Editing an antibody against a helix-turn-helix protein

The target was a helix-turn-helix type 11 domain-containing protein from Chloroflexota, possibly a single domain of it: MPYERAREIEQRFNRVVDILEKTRLNSKQLALELGTSRPTAQRIITELRIRGYKIRSVWDESGWGYELVGKRKTMGRYERH

The starting antibody Fv, with heavy (HC) and light (LC) chains each numbered sequentially, was: VH: EVQLQESGPSLVKPSQTLSLTCSVTGDSIKNHFWSWIRKFPGNKLEYMGYIFNPARTNYHPSLKSRISITRDTSKNQYYLQLNSVTTEDTATYYCARLSKGYWGQGTSVTVSS VL: DIVLTQSPATLSVTPGDSVSLSCRASQSIFEELHWYQQKSHESPRLLIKYASESVSGIPSRFSGSGSGTDFTLSINSVETEDFGMYFCQQIDSLPLTFGGGTKLEIK

A model of the two together, with the target as the first chain:
Amino acid sequence: MPYERAREIEQRFNRVVDILEKTRLNSKQLALELGTSRPTAQRIITELRIRGYKIRSVWDESGWGYELVGKRKTMGRYERH
Amino acid sequence: EVQLQESGPSLVKPSQTLSLTCSVTGDSIKNHFWSWIRKFPGNKLEYMGYIFNPARTNYHPSLKSRISITRDTSKNQYYLQLNSVTTEDTATYYCARLSKGYWGQGTSVTVSS
Amino acid sequence: DIVLTQSPATLSVTPGDSVSLSCRASQSIFEELHWYQQKSHESPRLLIKYASESVSGIPSRFSGSGSGTDFTLSINSVETEDFGMYFCQQIDSLPLTFGGGTKLEIK
Repeated sequence: MPYERAREIEQRFNRVVDILEKTRLNSKQLALELGTSRPTAQRIITELRIRGYKIRSVWDESGWGYELVGKRKTMGRYERH
Repeated sequence: EVQLQESGPSLVKPSQTLSLTCSVTGDSIKNHFWSWIRKFPGNKLEYMGYIFNPARTNYHPSLKSRISITRDTSKNQYYLQLNSVTTEDTATYYCARLSKGYWGQGTSVTVSS
Repeated sequence: DIVLTQSPATLSVTPGDSVSLSCRASQSIFEELHWYQQKSHESPRLLIKYASESVSGIPSRFSGSGSGTDFTLSINSVETEDFGMYFCQQIDSLPLTFGGGTKLEIK
């Protein structure tokens, strides 16, 4: 079903944003949380960056991961951080 | 305060192996990404690779066949081994903690007959 | 490999001038760019992280801007201690790469 698949994809984006607002995750952890492959998790991160979310690569004691630091302001919308 | 110090030979002959040590104080090397970087004559920088733990290393593709980065957590040291050196490996070698701005002073290595 | 092209190669200025140094990436690296300063016989010093974030202990006259492929390091009112080499580094993808550098020298 096209509508069901589009809704499922959007729910994954929202879930990734919700998780990253609370914590850092590496690509392996993110894939586990979403029930998907690591390449798919990386594509979701890339798509969120294209949509204006400020997601940075972090290299720390937990390994290579991602951190959400904000979203670029769009017309008529509030900026987060 | 985290400090890094490189040590090793200043002169190595072609075809030999270059071996360098980075001594780290102020933090444990068990955590974080620990890097080797070199600066060629002419001020060009090359990121050679990193070690996160013994099973997670990454090497610049041009060096992958002859580079090894290892560590000894009991000494809080990590190491560079570069095999089969040529005069093109003449450079200042730095150890550094990735993305934190902590670099050693650098050690100058000349590869010459 | 992501190529970072810095320009100009050399920038000659008088103390008190304000300057801008350019770094251009061969593909989008979003904001995954750091700036370093290296003076003669010293190790590199991190100036700016993630294109525009300040680093503790770095004078406020240093600032960074840009995203995607075009990045700028600005120095307001250059001081004599600022002369030296400036490098950009991308941390978006492996292998990590540096730009070719800009030499800031006294006019």

All structures and effects on binding below are a prediction model's estimates, and none was measured.

1. Our calculations indicated that HC Phe33Ala with LC Tyr50Phe/Leu94Asn disfavored complex formation. In the parent sequence, HC Phe33 lay against target Trp59, Gly63 and Trp64, LC Leu94 touched both tryptophans, and LC Tyr50 hydrogen-bonded to the target's Ser57 backbone. The variant could not be placed reliably. Losing nonpolar surface and a hydroxyl together was a plausible cause, and the edits were dropped.

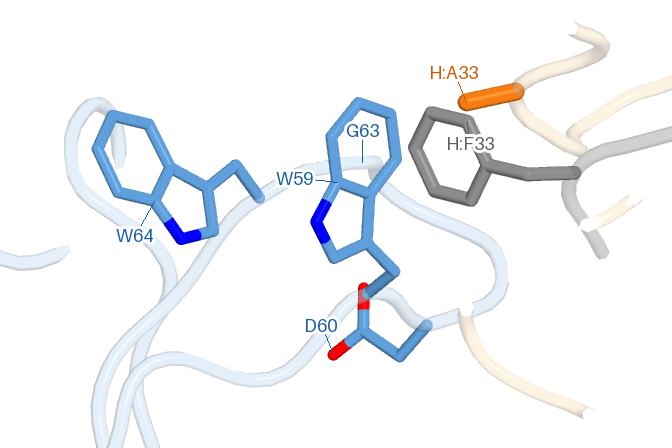
HC Phe33Ala is shown beside target Trp59, Gly63 and Trp64, with the old side chain gray, the new one orange and target residues blue. Here and below, any dashes link polar atoms that lie close in one sampled model; a bond that most other predictions lack is treated as absent in the text.

2. With HC Leu98Ile and LC Asp92Ile, predicted binding came out stronger than for the parent sequence. HC Ile98 kept the contact with target Trp59. LC Ile92 traded a salt bridge to target Arg49 for packing against it, as arginine's aliphatic stem allows. LC Glu32 still paired with that charge, perhaps making the aspartate dispensable, and gained a hydrogen bond to target Ser57. Both edits were carried forward.

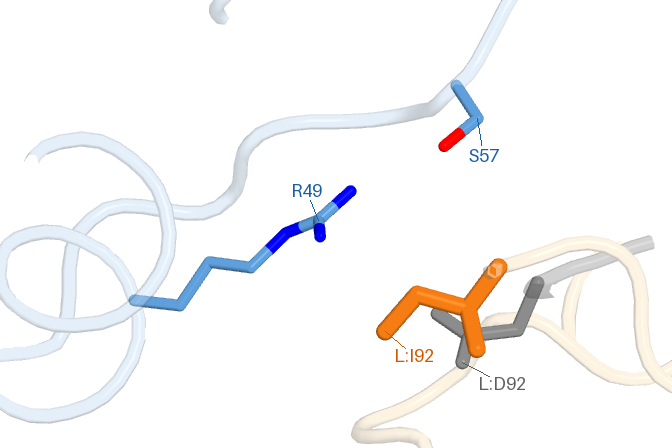
LC Asp92Ile is shown with target Arg49 and Ser57.

3. When it came to HC Tyr50Glu and LC Tyr50Glu, modelled binding got much worse. The HC tyrosine had rested on target Trp59 and the LC tyrosine on target Arg56. No dependable pose emerged. Glutamate might have paired with the arginine, but probably could not replace these broad ring surfaces, so both tyrosines stayed.

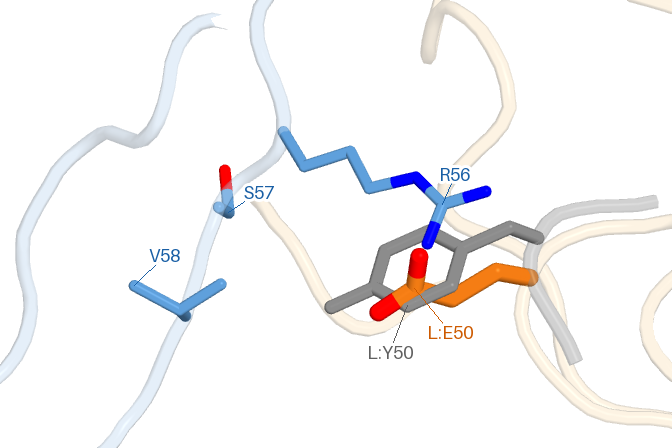
LC Tyr50Glu is overlaid on the parent's pose near target Arg56, Ser57 and Val58.

4. The calculations suggested that HC Ile98Asn with LC Phe30Ile disfavored binding. HC Ile98 had touched target Trp59, while LC Phe30 covered Thr46, Arg49 and Ile50 on a target helix. The variant's placement was uncertain. Either a polar amide beside the tryptophan or reduced coverage of the helix could have been responsible, and neither edit was kept.

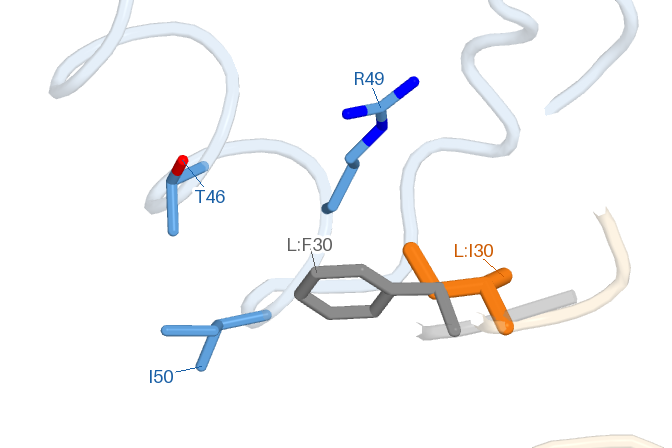
LC Phe30Ile is shown against target Thr46, Arg49 and Ile50.

5. With LC Phe30Leu/Leu96Lys, computed binding came out far weaker, leaving the parent sequence in place. Leucine offered the target helix less surface than the ring had, and lysine put a charge where LC Leu96 had met target Trp59. Burying an unpaired charge is costly, although without a trustworthy pose this explanation remained tentative.

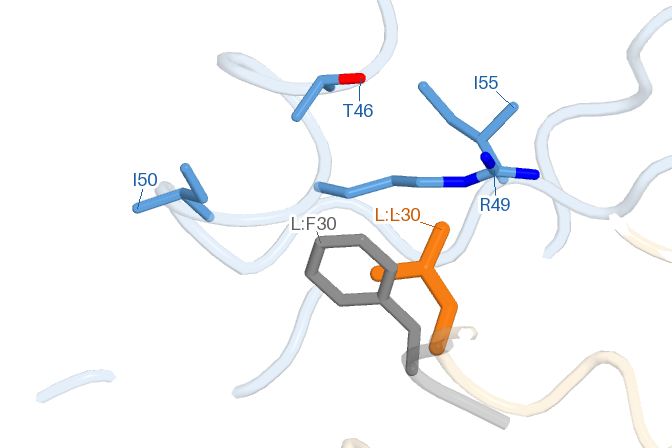
LC Phe30Leu is superposed on the parent's pose beside target Thr46, Arg49 and Ile50.

6. As for LC Glu32Lys/Leu94Arg, predicted binding got much worse. LC Glu32 had formed a salt bridge with target Arg49 and hydrogen bonds with target Ser57, while LC Leu94 touched target Trp64. The model settled on no clear arrangement. Added positive charge likely suited this arginine-bearing surface poorly, and the variant was discarded.

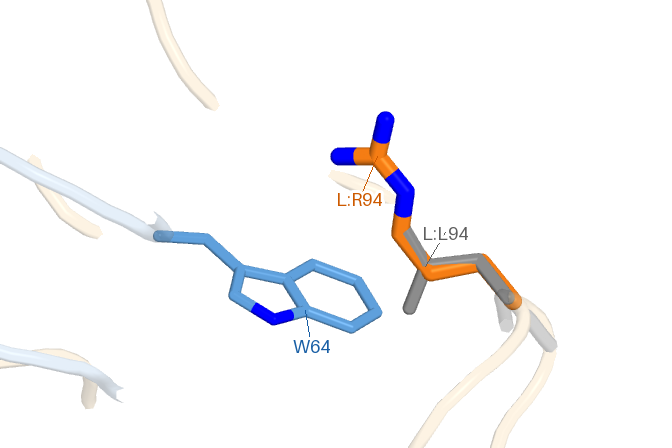
LC Leu94Arg is laid onto the parent's pose next to target Trp64.

7. Our calculations indicated that HC Arg56Trp with LC Phe30Gly strongly disfavored the complex. HC Arg56 had made no lasting target contact, whereas glycine removed the whole LC side chain covering the target helix. That loss seemed the simpler explanation, but the pose was unreliable and the bulky tryptophan could also have interfered. Both edits were dropped.

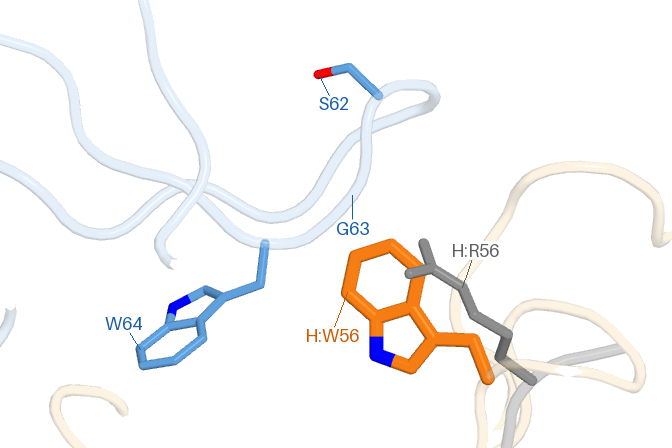
HC Arg56Trp is shown near target Ser62, Gly63 and Trp64.

8. With LC Glu32Tyr/Ile91Phe/Leu94Met, modelled binding came out far weaker, and the parent sequence stood. Tyrosine removed the acid paired with target Arg49. Phenylalanine added bulk where LC Ile91 had only grazed target Ser57 and Trp64, and methionine altered the packing on that tryptophan. No convincing pose showed whether lost charge or crowding mattered more.

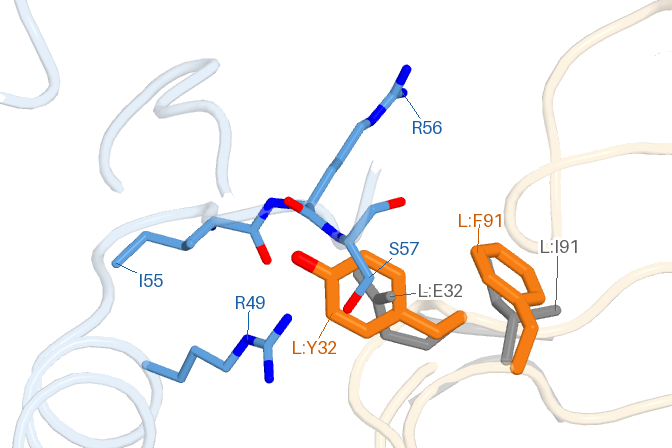
LC Glu32Tyr/Ile91Phe is overlaid on the parent's pose near target Arg49, Arg56 and Ser57.

9. When it came to HC Phe52Val and LC Leu96Ile, predicted binding stayed about where it was. The HC ring had spanned the target loop from Glu61 to Gly63, whereas valine only brushed Glu61. LC Ile96 still met target Trp59, and HC Ser99 joined it there, possibly offsetting the loss. These substitutions appeared tolerable together but were not adopted.

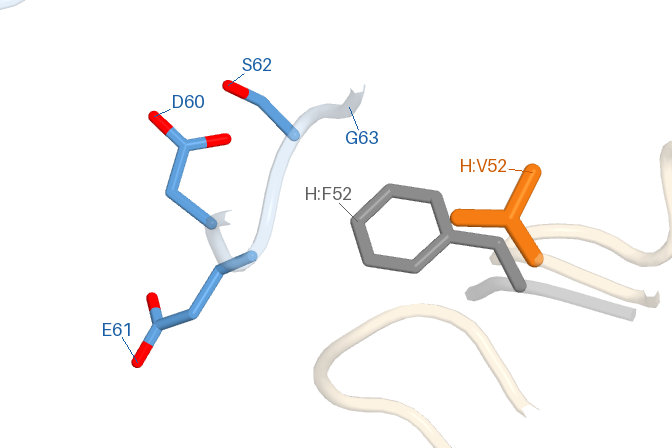
HC Phe52Val is shown beside target Glu61, Ser62 and Gly63.

10. The calculations indicated that HC Arg56Lys with LC Ile92Thr/Leu96Tyr strongly disfavored binding. Lysine preserved a charge that had no steady partner, threonine reduced the nonpolar surface facing target Arg49, and tyrosine enlarged a side chain touching target Trp59. Crowding there was conceivable, though the variant had no reliable pose to confirm it. The parent sequence was retained.

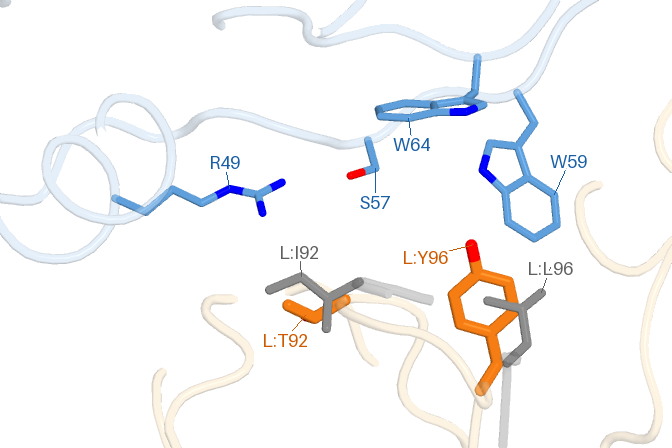
LC Ile92Thr/Leu96Tyr is shown with target Arg49, Trp59 and Trp64.

11. With HC Phe33Ile and LC Tyr50Arg/Leu94Met, computed binding came out far weaker. The HC edit reshaped the contact with target Trp59, Gly63 and Trp64, and methionine again replaced the LC leucine beside that last residue. The new LC arginine stood where tyrosine had met target Arg56, inviting repulsion. The pose was too uncertain to separate these effects, and no edit was kept.

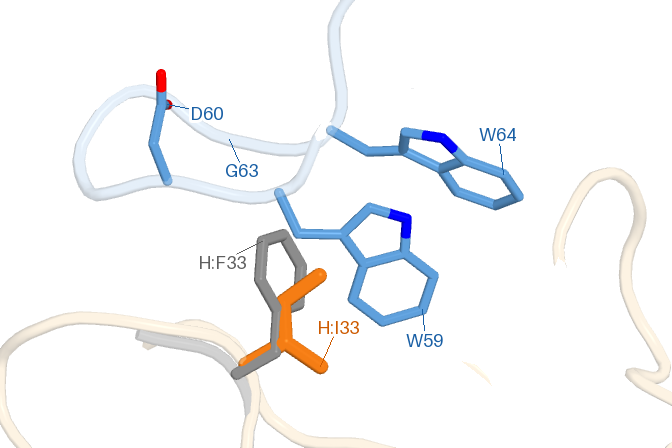
HC Phe33Ile is superposed on the parent's pose beside target Trp59, Gly63 and Trp64.

12. As for HC Phe33Leu/Arg56Asp, predicted binding got better. HC Leu33 preserved the contacts with target Trp59, Gly63 and Trp64, while HC Asp56 formed a new salt bridge to target Arg38. HC Ser99 and the LC Ile91 backbone also gained hydrogen bonds to target Trp59. Charge pairing and a closer fit may both have contributed, and this variant became the parent sequence.

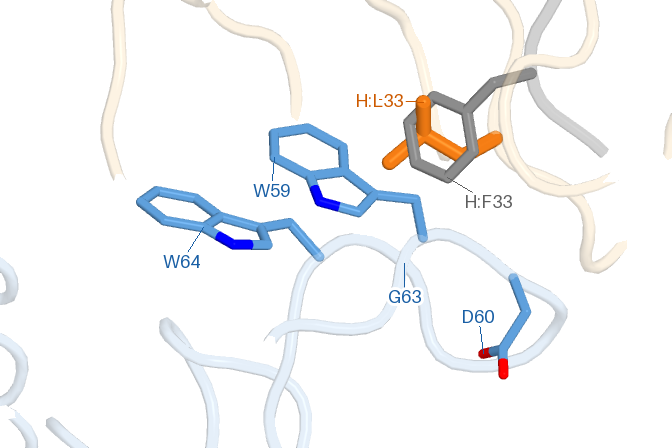
HC Phe33Leu is shown with target Trp59, Asp60, Gly63 and Trp64.

13. Our calculations indicated that HC Leu33Phe/Phe52Tyr/Asn53Ser disfavored complex formation. HC Tyr52 hydrogen-bonded to the target backbone at Glu61 and Gly63, and HC position 53 remained without steady contact. HC Phe33 touched the same residues as leucine, but the recently gained hydrogen bonds to target Trp59 disappeared. The larger residue at HC 33 may have prevented close seating, though it was not tested alone. The edits were set aside.

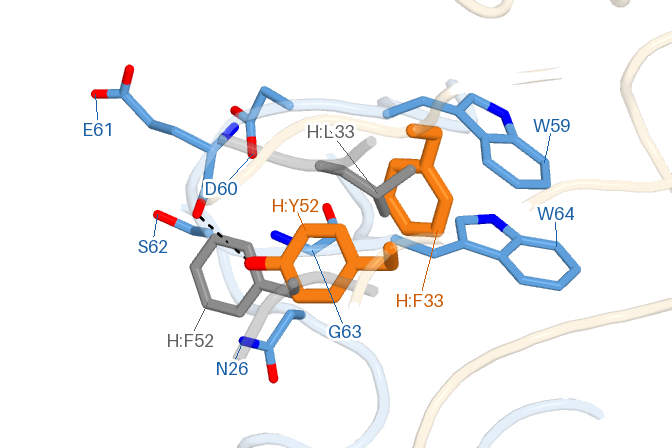
HC Leu33Phe/Phe52Tyr is shown with target Trp59, Glu61, Gly63 and Trp64.

14. With HC Asp56Glu and LC Glu31Trp, modelled binding came out about equal to the parent sequence. The longer HC acid lost the bridge to target Arg38. LC Trp31, replacing a residue with no stable contact, lay against target Arg49, Lys54 and Ile55 and hydrogen-bonded to the Ile55 backbone. HC Ile98 lost touch with target Trp59. Gains and losses apparently cancelled, and neither edit was retained.

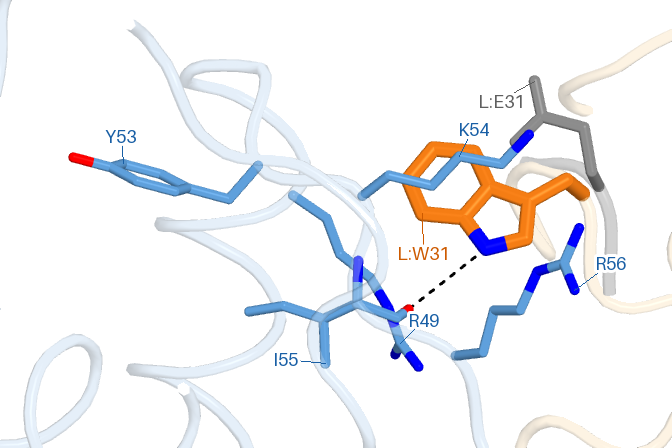
LC Glu31Trp is shown beside target Arg49, Lys54 and Ile55.

15. When it came to HC Phe52Tyr/Lys100Asp and LC Glu32Asp, predicted binding got better. HC Tyr52 kept the loop packing and added a hydrogen bond to the target's Glu61 backbone. The shorter LC Asp32 retained its bonds to target Arg49 and Ser57, although LC Ile92 no longer touched that arginine. HC position 100 made no steady contact before or after, so contacts did not explain any role it had. All three edits were carried forward, with no single one proven responsible.

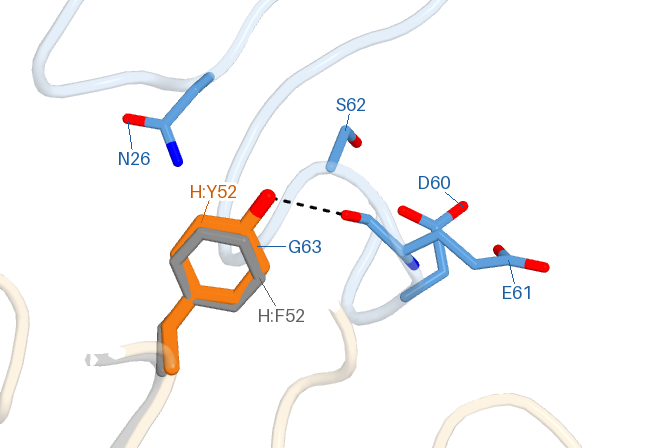
HC Phe52Tyr is shown with target Glu61, Ser62 and Gly63.

Variant 15 was the best overall, with a confidently modelled interface and far better predicted binding than the starting antibody. It carried HC Phe33Leu/Phe52Tyr/Arg56Asp/Leu98Ile/Lys100Asp and LC Glu32Asp/Asp92Ile.

Its sequence was: VH: EVQLQESGPSLVKPSQTLSLTCSVTGDSIKNHLWSWIRKFPGNKLEYMGYIYNPADTNYHPSLKSRISITRDTSKNQYYLQLNSVTTEDTATYYCARISDGYWGQGTSVTVSS VL: DIVLTQSPATLSVTPGDSVSLSCRASQSIFEDLHWYQQKSHESPRLLIKYASESVSGIPSRFSGSGSGTDFTLSINSVETEDFGMYFCQQIISLPLTFGGGTKLEIK

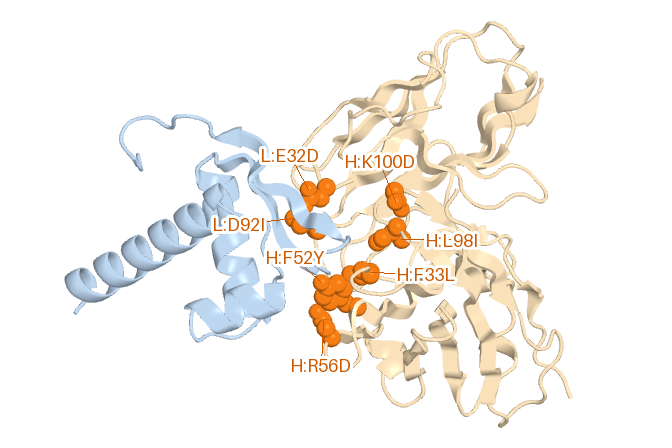
The final complex is shown with the target pale blue, the binder pale orange and side chains that differ from the start as orange spheres.

Overall, the predictions favored a nonpolar cradle around target Trp59, formed by HC Leu33, Tyr50 and Ile98 with LC Ile91, Leu94 and Leu96, and extending to target Trp64. Around it they favored aromatic rings: LC Phe30 on the target helix, LC Tyr50 at target Arg56 and Ser57, and HC Tyr52 on the target's Glu61 loop. Acids met the target's arginines, with HC Asp56 at Arg38, LC Asp32 at Arg49 and LC Glu53 at Arg56. A second acid for Arg49, at LC 92, appeared unnecessary.

The predictions argued against charged or small polar residues in the cradle, positive charges facing the target's arginines, and replacing LC Phe30, Tyr50 or Leu94. Shape seemed to matter as well as hydrophobicity, since leucine at HC 33 appeared in improved variants while alanine and isoleucine appeared only in poorer ones. Because every variant combined edits, these preferences remained inferences.